Nanobody Mutations at the Surface of FlaD2

A cysteine sits in the loop near the C-terminus of FlaD2, a Fla cluster protein from Haloferacales. Beside it, helices display valine and leucines bordered by charged residues, and this surface is the site for a 126-residue nanobody. All structures here are predicted, and binding effects are judged from computed interface scores, not measurements.

Target sequence: MSGDATGPESRPDSQPVADGRGAEERHPEDVRFGERARALAAEAREARESFDPPPSSAADRRALECARDGVGPAVSLYIRARTGDRLVSFTGEEFELLHRAMNDWLAMYARCYGVDLDADFTVREAAEVLLRTHDVVDTAQLLTCVPERR

Starting nanobody: QVQLVESGGGLVQAGGSLRLSCAASGRTDSIKLMGWFRQAPGKEREIVGAILFATNYTYYADSVRGRVTISRDYAQNTVYLQMNSLKPEDTAVYYCAAIVSPSRGFFRDPSSYQYWGQGTQVTVSS

Predicted complex (target, then binder):
């Protein structure tokens, strides 16, 4: 059971789903990050279910809110997990939820501009871009190529 | 349909410079991002850099960072790759490619691109 990691998470450079430690003794920090990932996924799904695309005149503002308030927190959690004194371990399920959270917000970001995007990026990809751009809106635009211009 | 044509490849001495061009034609208003890729013998095709048309943001792979510049002539629908301080390791076929649809894939992944040029050979001699 602990060995049924998703395909993308089975690479050597990521935390394996199981590392040989007892399943009931997760580090408290890993638990906290996992709980945050679950909360972010629930928030994103709820927001997506109730999402009402804005009129064109409000598209940029609503897209900024999706990026800043949705995409940013999800990617930032991953970046913090990878850059602290101790590397945080997500379970496979927690990692999938984090990807889902980010991609739900990217889909809502695109819908602000009338684009129906089937977003399927990884948090690692988004983090790489964010660390170069230092701007979550620029990151969303580069990943999705939305909006086309202006 | 978008069509892409690279030019400017050739033989150059190590330390030299080349400017590659990628001329786009057809439905060029649909292009959102253009990437430059290269493929050396025995290696996988890899990104060199990319430019997002909406903002002119440029991305460069670490292996070429500081030695290449991507620029654009919007009026001529042309994207350039200026390569300086060329090394024998830069020898490859260089391709330009375009993303035109809302993207589901990462722009470093060649499979994310819908249109490709035929490629232009760059050979750097020592």
């Amino acid at each position: 059971m602990s060995g049924d990691a998703t395909g993308p998470e089975s690479r050597p450079d990521s935390q394996p789903v199981a590392d040989g430690r007892g399943a009931e003794e997760r580090h408290p920090e890993d638990v906290r990050f996992g709980e945050r990932a679950r909360a972010l996924a629930a928030e994103a799904r709820e927001a997506r279910e109730s999402f009402d695309p804005p009129p064109s005149s409000a598209a940029d503002r609503r897209a900024l809110e999706c990026a800043r308030d949705g995409v940013g927190p999800a990617v930032s959690l991953y970046i913090r997990a990878r850059t602290g004194d101790r590397l945080v371990s997500f379970t496979g399920e927690e990692f999938e939820l984090l990807h889902r959270a980010m991609n739900d917000w990217l889909a809502m970001y695109a819908r602000c501009y009338g684009v129906d995007l089937d977003a399927d990026f990884t948090v690692r990809e988004a983090a790489e871009v964010l660390l170069r751009t230092h701007d979550v809106v620029d990151t969303a635009q580069l990943l999705t190529c939305v909006p086309e211009r202006r | 349909q978008v069509q892409l044509v690279e030019s400017g490849g050739g033989l150059v001495q190590a330390g030299g410079s080349l400017r590659l061009s990628c001329a786009a034609s057809g439905r060029t208003d649909s292009i959102k991002l253009m990437g430059w890729f290269r493929q050396a013998p025995g290696k996988e095709r890899e990104i060199v850099g990319a430019i997002l048309f909406a903002t002119n943001y440029t991305y460069y792979a670490d292996s070429v960072r500081g030695r290449v510049t991507i620029s654009r002539d919007y009026a001529q629908n042309t994207v350039y790759l200026q390569m300086n301080s060329l090394k024998p390791e830069d020898t490859a076929v260089y391709y330009c490619a375009a993303i035109v649809s809302p993207s589901r894939g990462f722009f470093r992944d060649p499979s994310s691109y819908q249109y490709w040029g035929q490629g232009t050979q760059v050979t750097v001699s020592s």

Numbering runs sequentially along each chain, without an antibody scheme. Each candidate carries one nanobody mutation and is compared with the working design, the best so far.

Candidate 1. Y to F at position 59, in CDR2, reduces predicted binding. Both rings lie against target R132, so the contacts do not explain the loss. The missing hydroxyl may suit this charged edge of the site, and tyrosine stays.

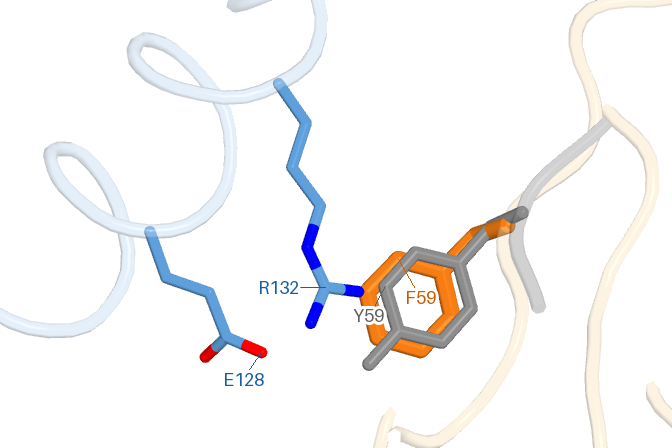
Y to F at position 59 beside target E128 and R132, with the old side chain gray, the new one orange and target residues blue. In every panel, a dashed line is a polar contact in that particular model; the discussion ignores those that don't recur across predictions.

Candidate 2. R to A at position 104, in CDR3, has a strongly negative predicted effect. Arginine packs against target D118 and forms a salt bridge with it, whereas the alanine variant has no reliable placement. A methyl group is probably too small to engage this target loop.

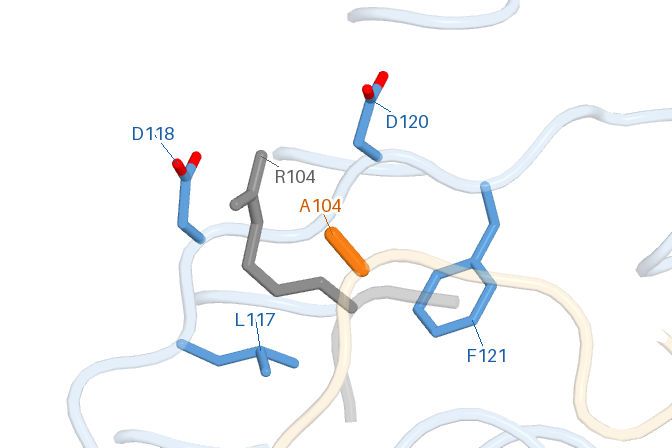
R to A at position 104, overlaid on the earlier pose, near target L117, D118, D120 and F121.

Candidate 3. R to P at position 104 is far inferior by the score. The modelled complex again becomes uncertain. Proline likely lacks the reach to touch target D118, and it may also constrain the CDR3 backbone. Arginine is retained.

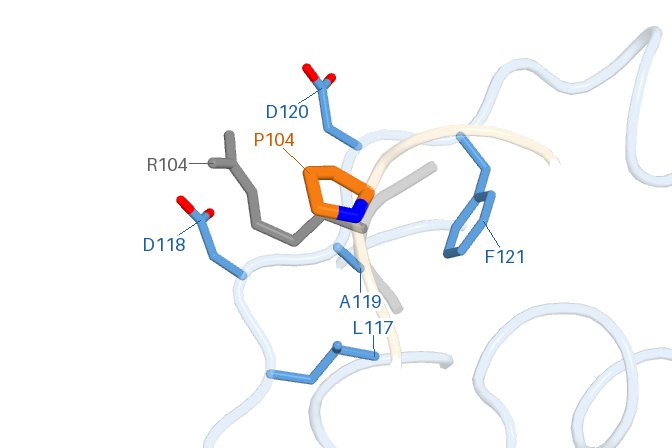
R to P at position 104, overlaid on the earlier pose, near target residues L117 through F121.

Candidate 4. P to H at position 102, in CDR3, improves predicted binding. Proline touches only target V115. Histidine keeps that contact, extends to V146 and E148, and hydrogen-bonds to E148. A larger, polar ring seems to suit this mix of greasy and acidic neighbours, and this becomes the working design.

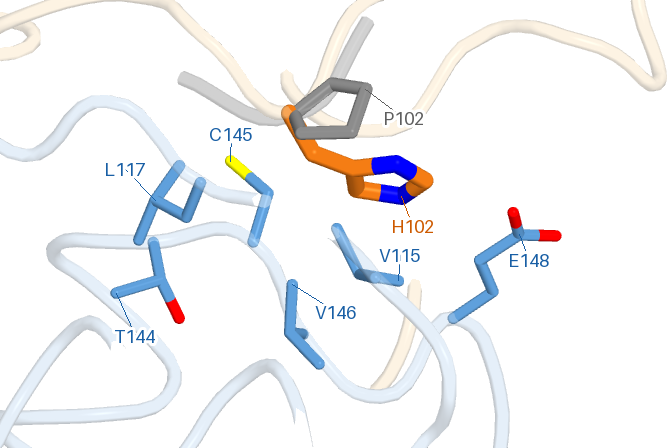
P to H at position 102, with target V115, V146 and E148 among the residues drawn.

Candidate 5. L to F at position 33, in CDR1, underperforms badly in silico. Leucine rests on the target cysteine, C145, but with phenylalanine no dependable binding mode emerges. The rigid ring presumably crowds that contact, so leucine stays.

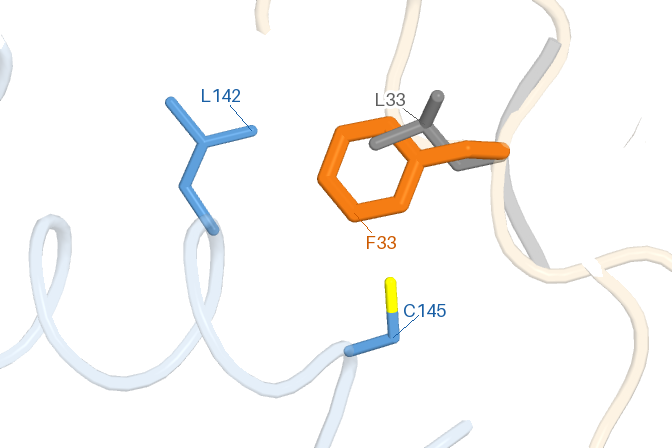
L to F at position 33, overlaid on the earlier pose, beside target L142 and C145.

Candidate 6. K to R at position 32, in CDR1, sharply reduces predicted binding. Lysine lies against target C145 and E148, making a salt bridge with the latter. Arginine preserves the charge, yet the complex cannot be modelled with confidence, suggesting that its broad guanidinium group fits poorly.

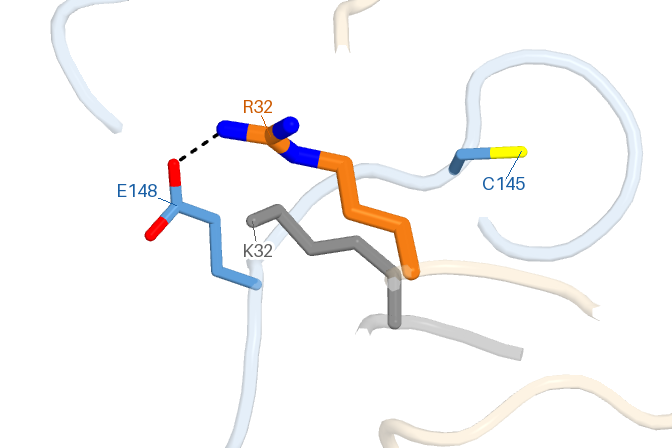
K to R at position 32, beside target C145 and E148.

Candidate 7. Y to L at position 57, in CDR2, is superior by the score. Tyrosine contacts target T133 and L142, while leucine settles against D138, Q141 and L142. Nanobody T55 gains a hydrogen bond to target Q141, and nanobody Y59 reaches L142, although Y59 loses a hydrogen bond to E128 and nanobody K32 stops packing on E148. The smaller side chain may let CDR2 seat better against the helix. It is carried forward with H102.

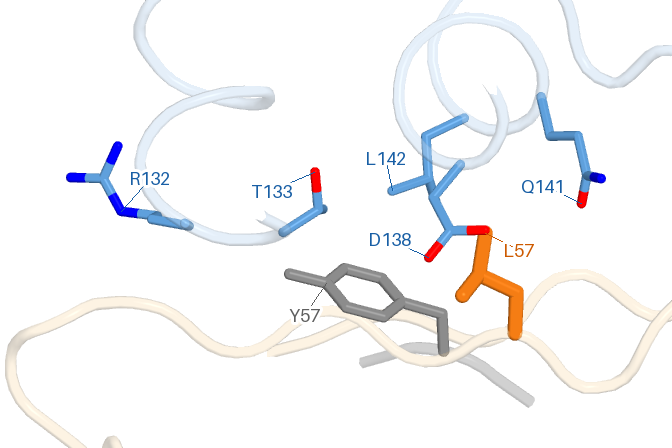
Y to L at position 57, with target T133, D138, Q141 and L142 among its neighbours.

Candidate 8. D to E at position 29, in CDR1, leaves predicted binding essentially unchanged. Aspartate only grazes target R149, and glutamate finds no consistent partner. The position appears too peripheral for the extra length to matter, and aspartate remains.

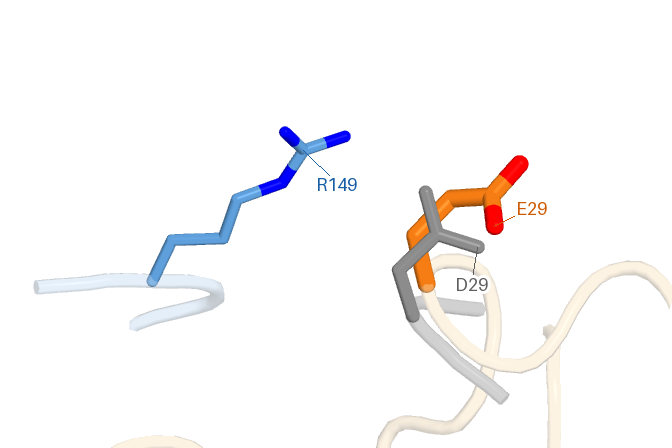
D to E at position 29, near target R149.

Candidate 9. L to W at position 52, in CDR2, has a large negative predicted effect. Leucine nestles against target Q141 and C145, while the tryptophan variant finds no convincing pose. The indole is probably too big for the space where helix meets loop.

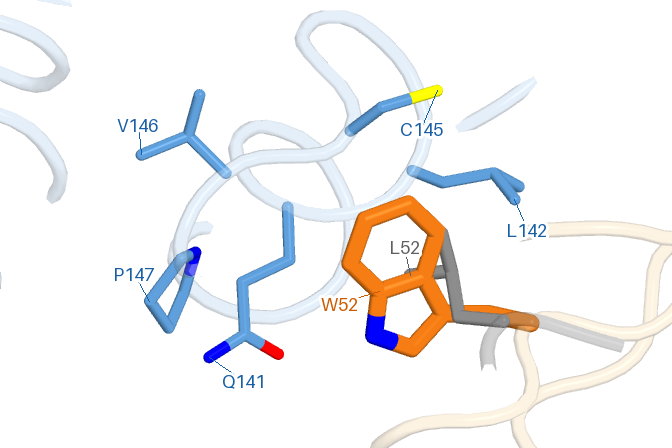
L to W at position 52, beside target Q141, L142, C145, V146 and P147.

Candidate 10. F to Y at position 107, in CDR3, is markedly inferior by the score. Either ring covers target V129 and L142. Elsewhere, nanobody K32 and F106 pick up packing on target E148 and F121 respectively, while nanobody L57 loses Q141. These shifts do not clearly explain the drop, but a hydroxyl could be costly to bury on this hydrophobic patch.

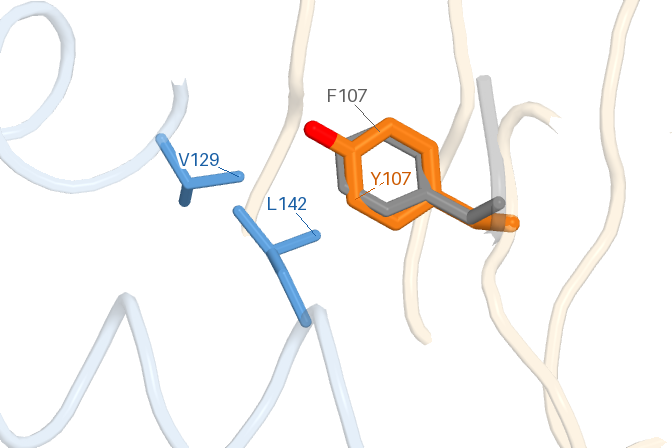
F to Y at position 107, against target V129 and L142.

Candidate 11. L to I at position 57 has a roughly neutral predicted effect. Isoleucine touches the same target residues, D138, Q141 and L142. Nanobody I31 adds a backbone hydrogen bond to target R149 and nanobody T55 packs on Q141, without net benefit. Either aliphatic shape seems acceptable, and the working design keeps leucine.

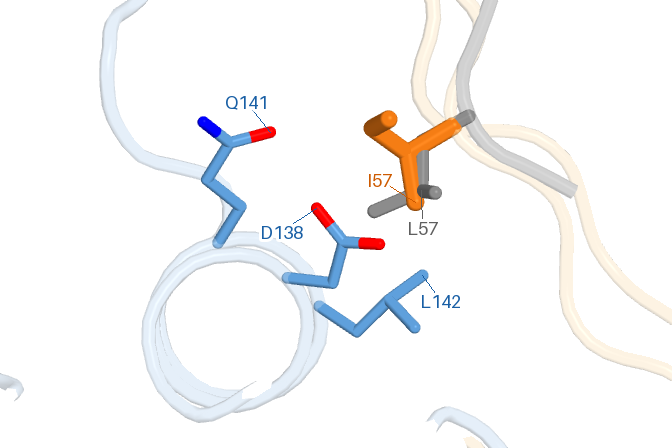
L to I at position 57, against target D138, Q141 and L142.

Candidate 12. L to I at position 52 performs about equally in silico. The side chain keeps target Q141 and trades C145 for L142. Nanobody K32 and A54 gain contact with target E148, and nanobody T55 with R150. A hydrophobe of the same size apparently fits, but leucine is kept.

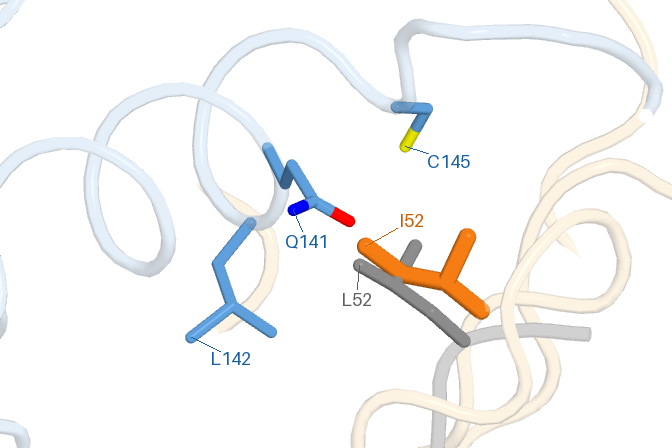
L to I at position 52, beside target Q141, L142 and C145.

Candidate 13. K to F at position 32 greatly reduces predicted binding. The salt bridge to target E148 is removed, and no trustworthy arrangement of the chains results. Taken with arginine, this suggests little room for a broad, flat group here.

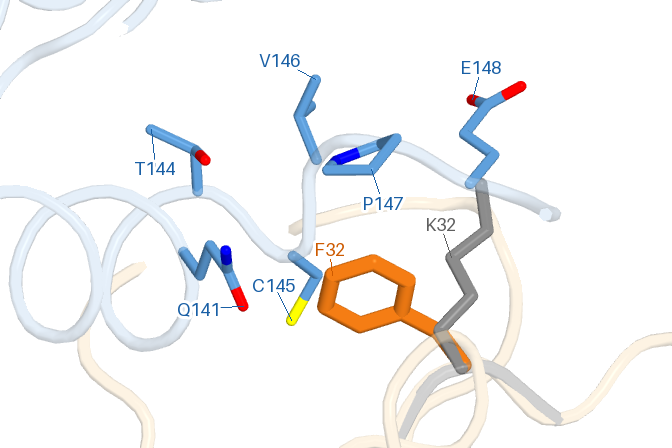
K to F at position 32, overlaid on the earlier pose, near target Q141 and T144 through E148.

Candidate 14. L to F at position 57 underperforms by a wide margin in silico. Leucine's fit against target D138, Q141 and L142 gives way to an uncertain pose. Aromatic rings seem less suitable here, although the contacts do not explain why the original tyrosine supports a defined complex and phenylalanine does not.

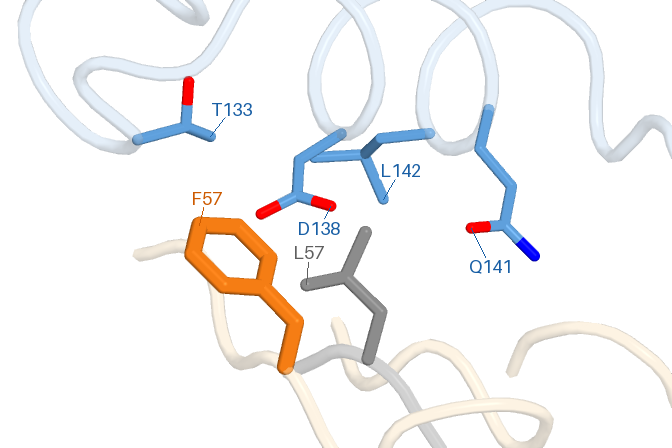
L to F at position 57, near target T133, D138, Q141 and L142.

Candidate 15. T to I at position 55, in CDR2, is much inferior by the score. Threonine hydrogen-bonds to target Q141, whereas the isoleucine variant cannot be placed reliably. Loss of the hydroxyl, added bulk or both could be responsible, and threonine stays.

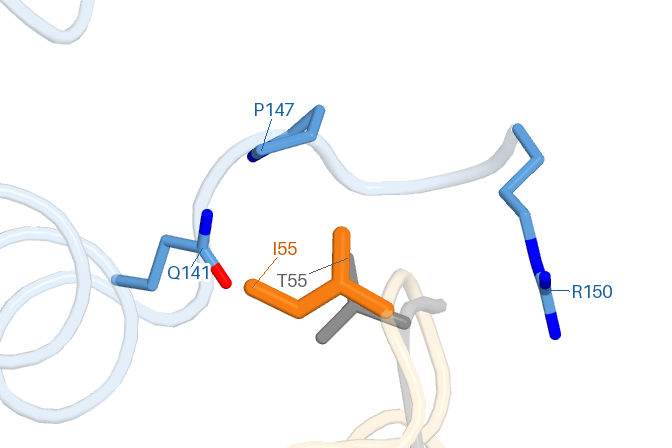
T to I at position 55, overlaid on the earlier pose, near target Q141, P147 and R150.

Candidate 16. K to V at position 32 has a positive predicted effect. Valine gives up the salt bridge to target E148 and instead packs on C145 and E148. Nanobody A54 and T55 gain contact with target E148 and P147 respectively, while nanobody H102 stops packing on E148. Compact fit seems to matter more than charge, and valine joins H102 and L57 in the working design.

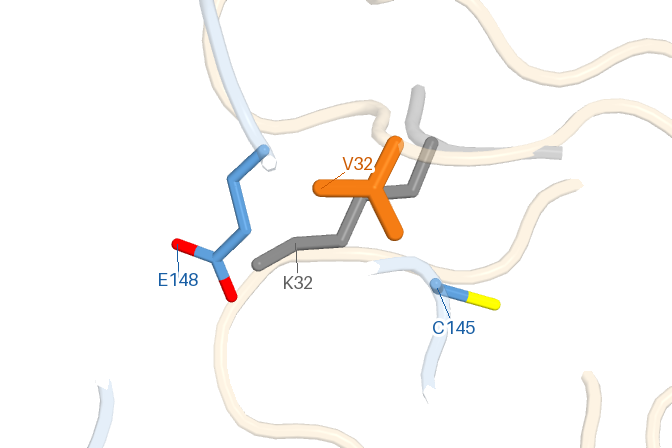
K to V at position 32, against target C145 and E148.

Candidate 17. F to K at position 106, in CDR3, strongly reduces predicted binding. Phenylalanine spans target E125, V129 and L143. Lysine keeps E125 but turns toward F121 and hydrogen-bonds to the D120 backbone. Nanobody H102 regains packing on target E148, while nanobody L52, A54 and T55 each lose a contact. A polar bond is probably poor compensation for uncovering two hydrophobic residues.

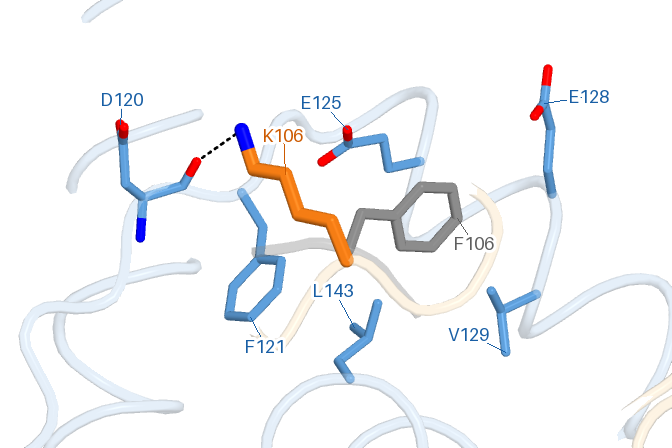
F to K at position 106, among target D120, F121, E125, V129 and L143.

Candidate 18. R to H at position 104 leaves predicted binding about the same. Histidine forgoes the salt bridge to target D118 and leans on L117 instead. The charge pair thus looks dispensable if the side chain, unlike alanine or proline, is large enough to find other contact. Arginine remains.

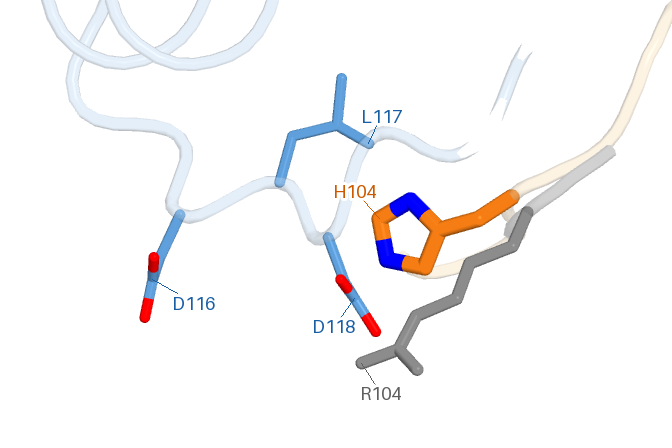
R to H at position 104, beside target D116, L117 and D118.

The best design is candidate 16, combining P to H at position 102, Y to L at position 57 and K to V at position 32. It far outperforms the starting nanobody in silico, and its interface is confidently predicted.

Final nanobody: QVQLVESGGGLVQAGGSLRLSCAASGRTDSIVLMGWFRQAPGKEREIVGAILFATNLTYYADSVRGRVTISRDYAQNTVYLQMNSLKPEDTAVYYCAAIVSHSRGFFRDPSSYQYWGQGTQVTVSS

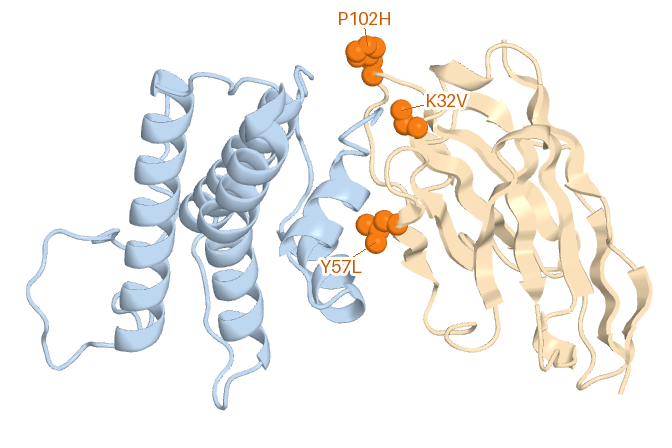
The final complex, with the target pale blue, the nanobody pale orange and the mutated side chains as orange spheres.

Against FlaD2, the predictions favor hydrophobic cover of target V129, L142 and L143 by phenylalanines at nanobody positions 106 and 107. Around target C145 and the adjoining helix, they favor aliphatic side chains: valine at nanobody position 32, leucine at 33, and leucine or isoleucine at 52 and 57.

At the polar margins, they favor nanobody T55 by target Q141, Y59 by R132, H102 by E148, and arginine or histidine at 104 by L117 and D118. Nanobody D62 and R108 form modelled salt bridges to target R132 and E128, but are untested. The changes to avoid, by these predictions, are bulkier groups at nanobody positions 32, 33, 52 and 57, alanine or proline at 104, hydroxyl loss at 55 or 59, and added polarity at 106 or 107.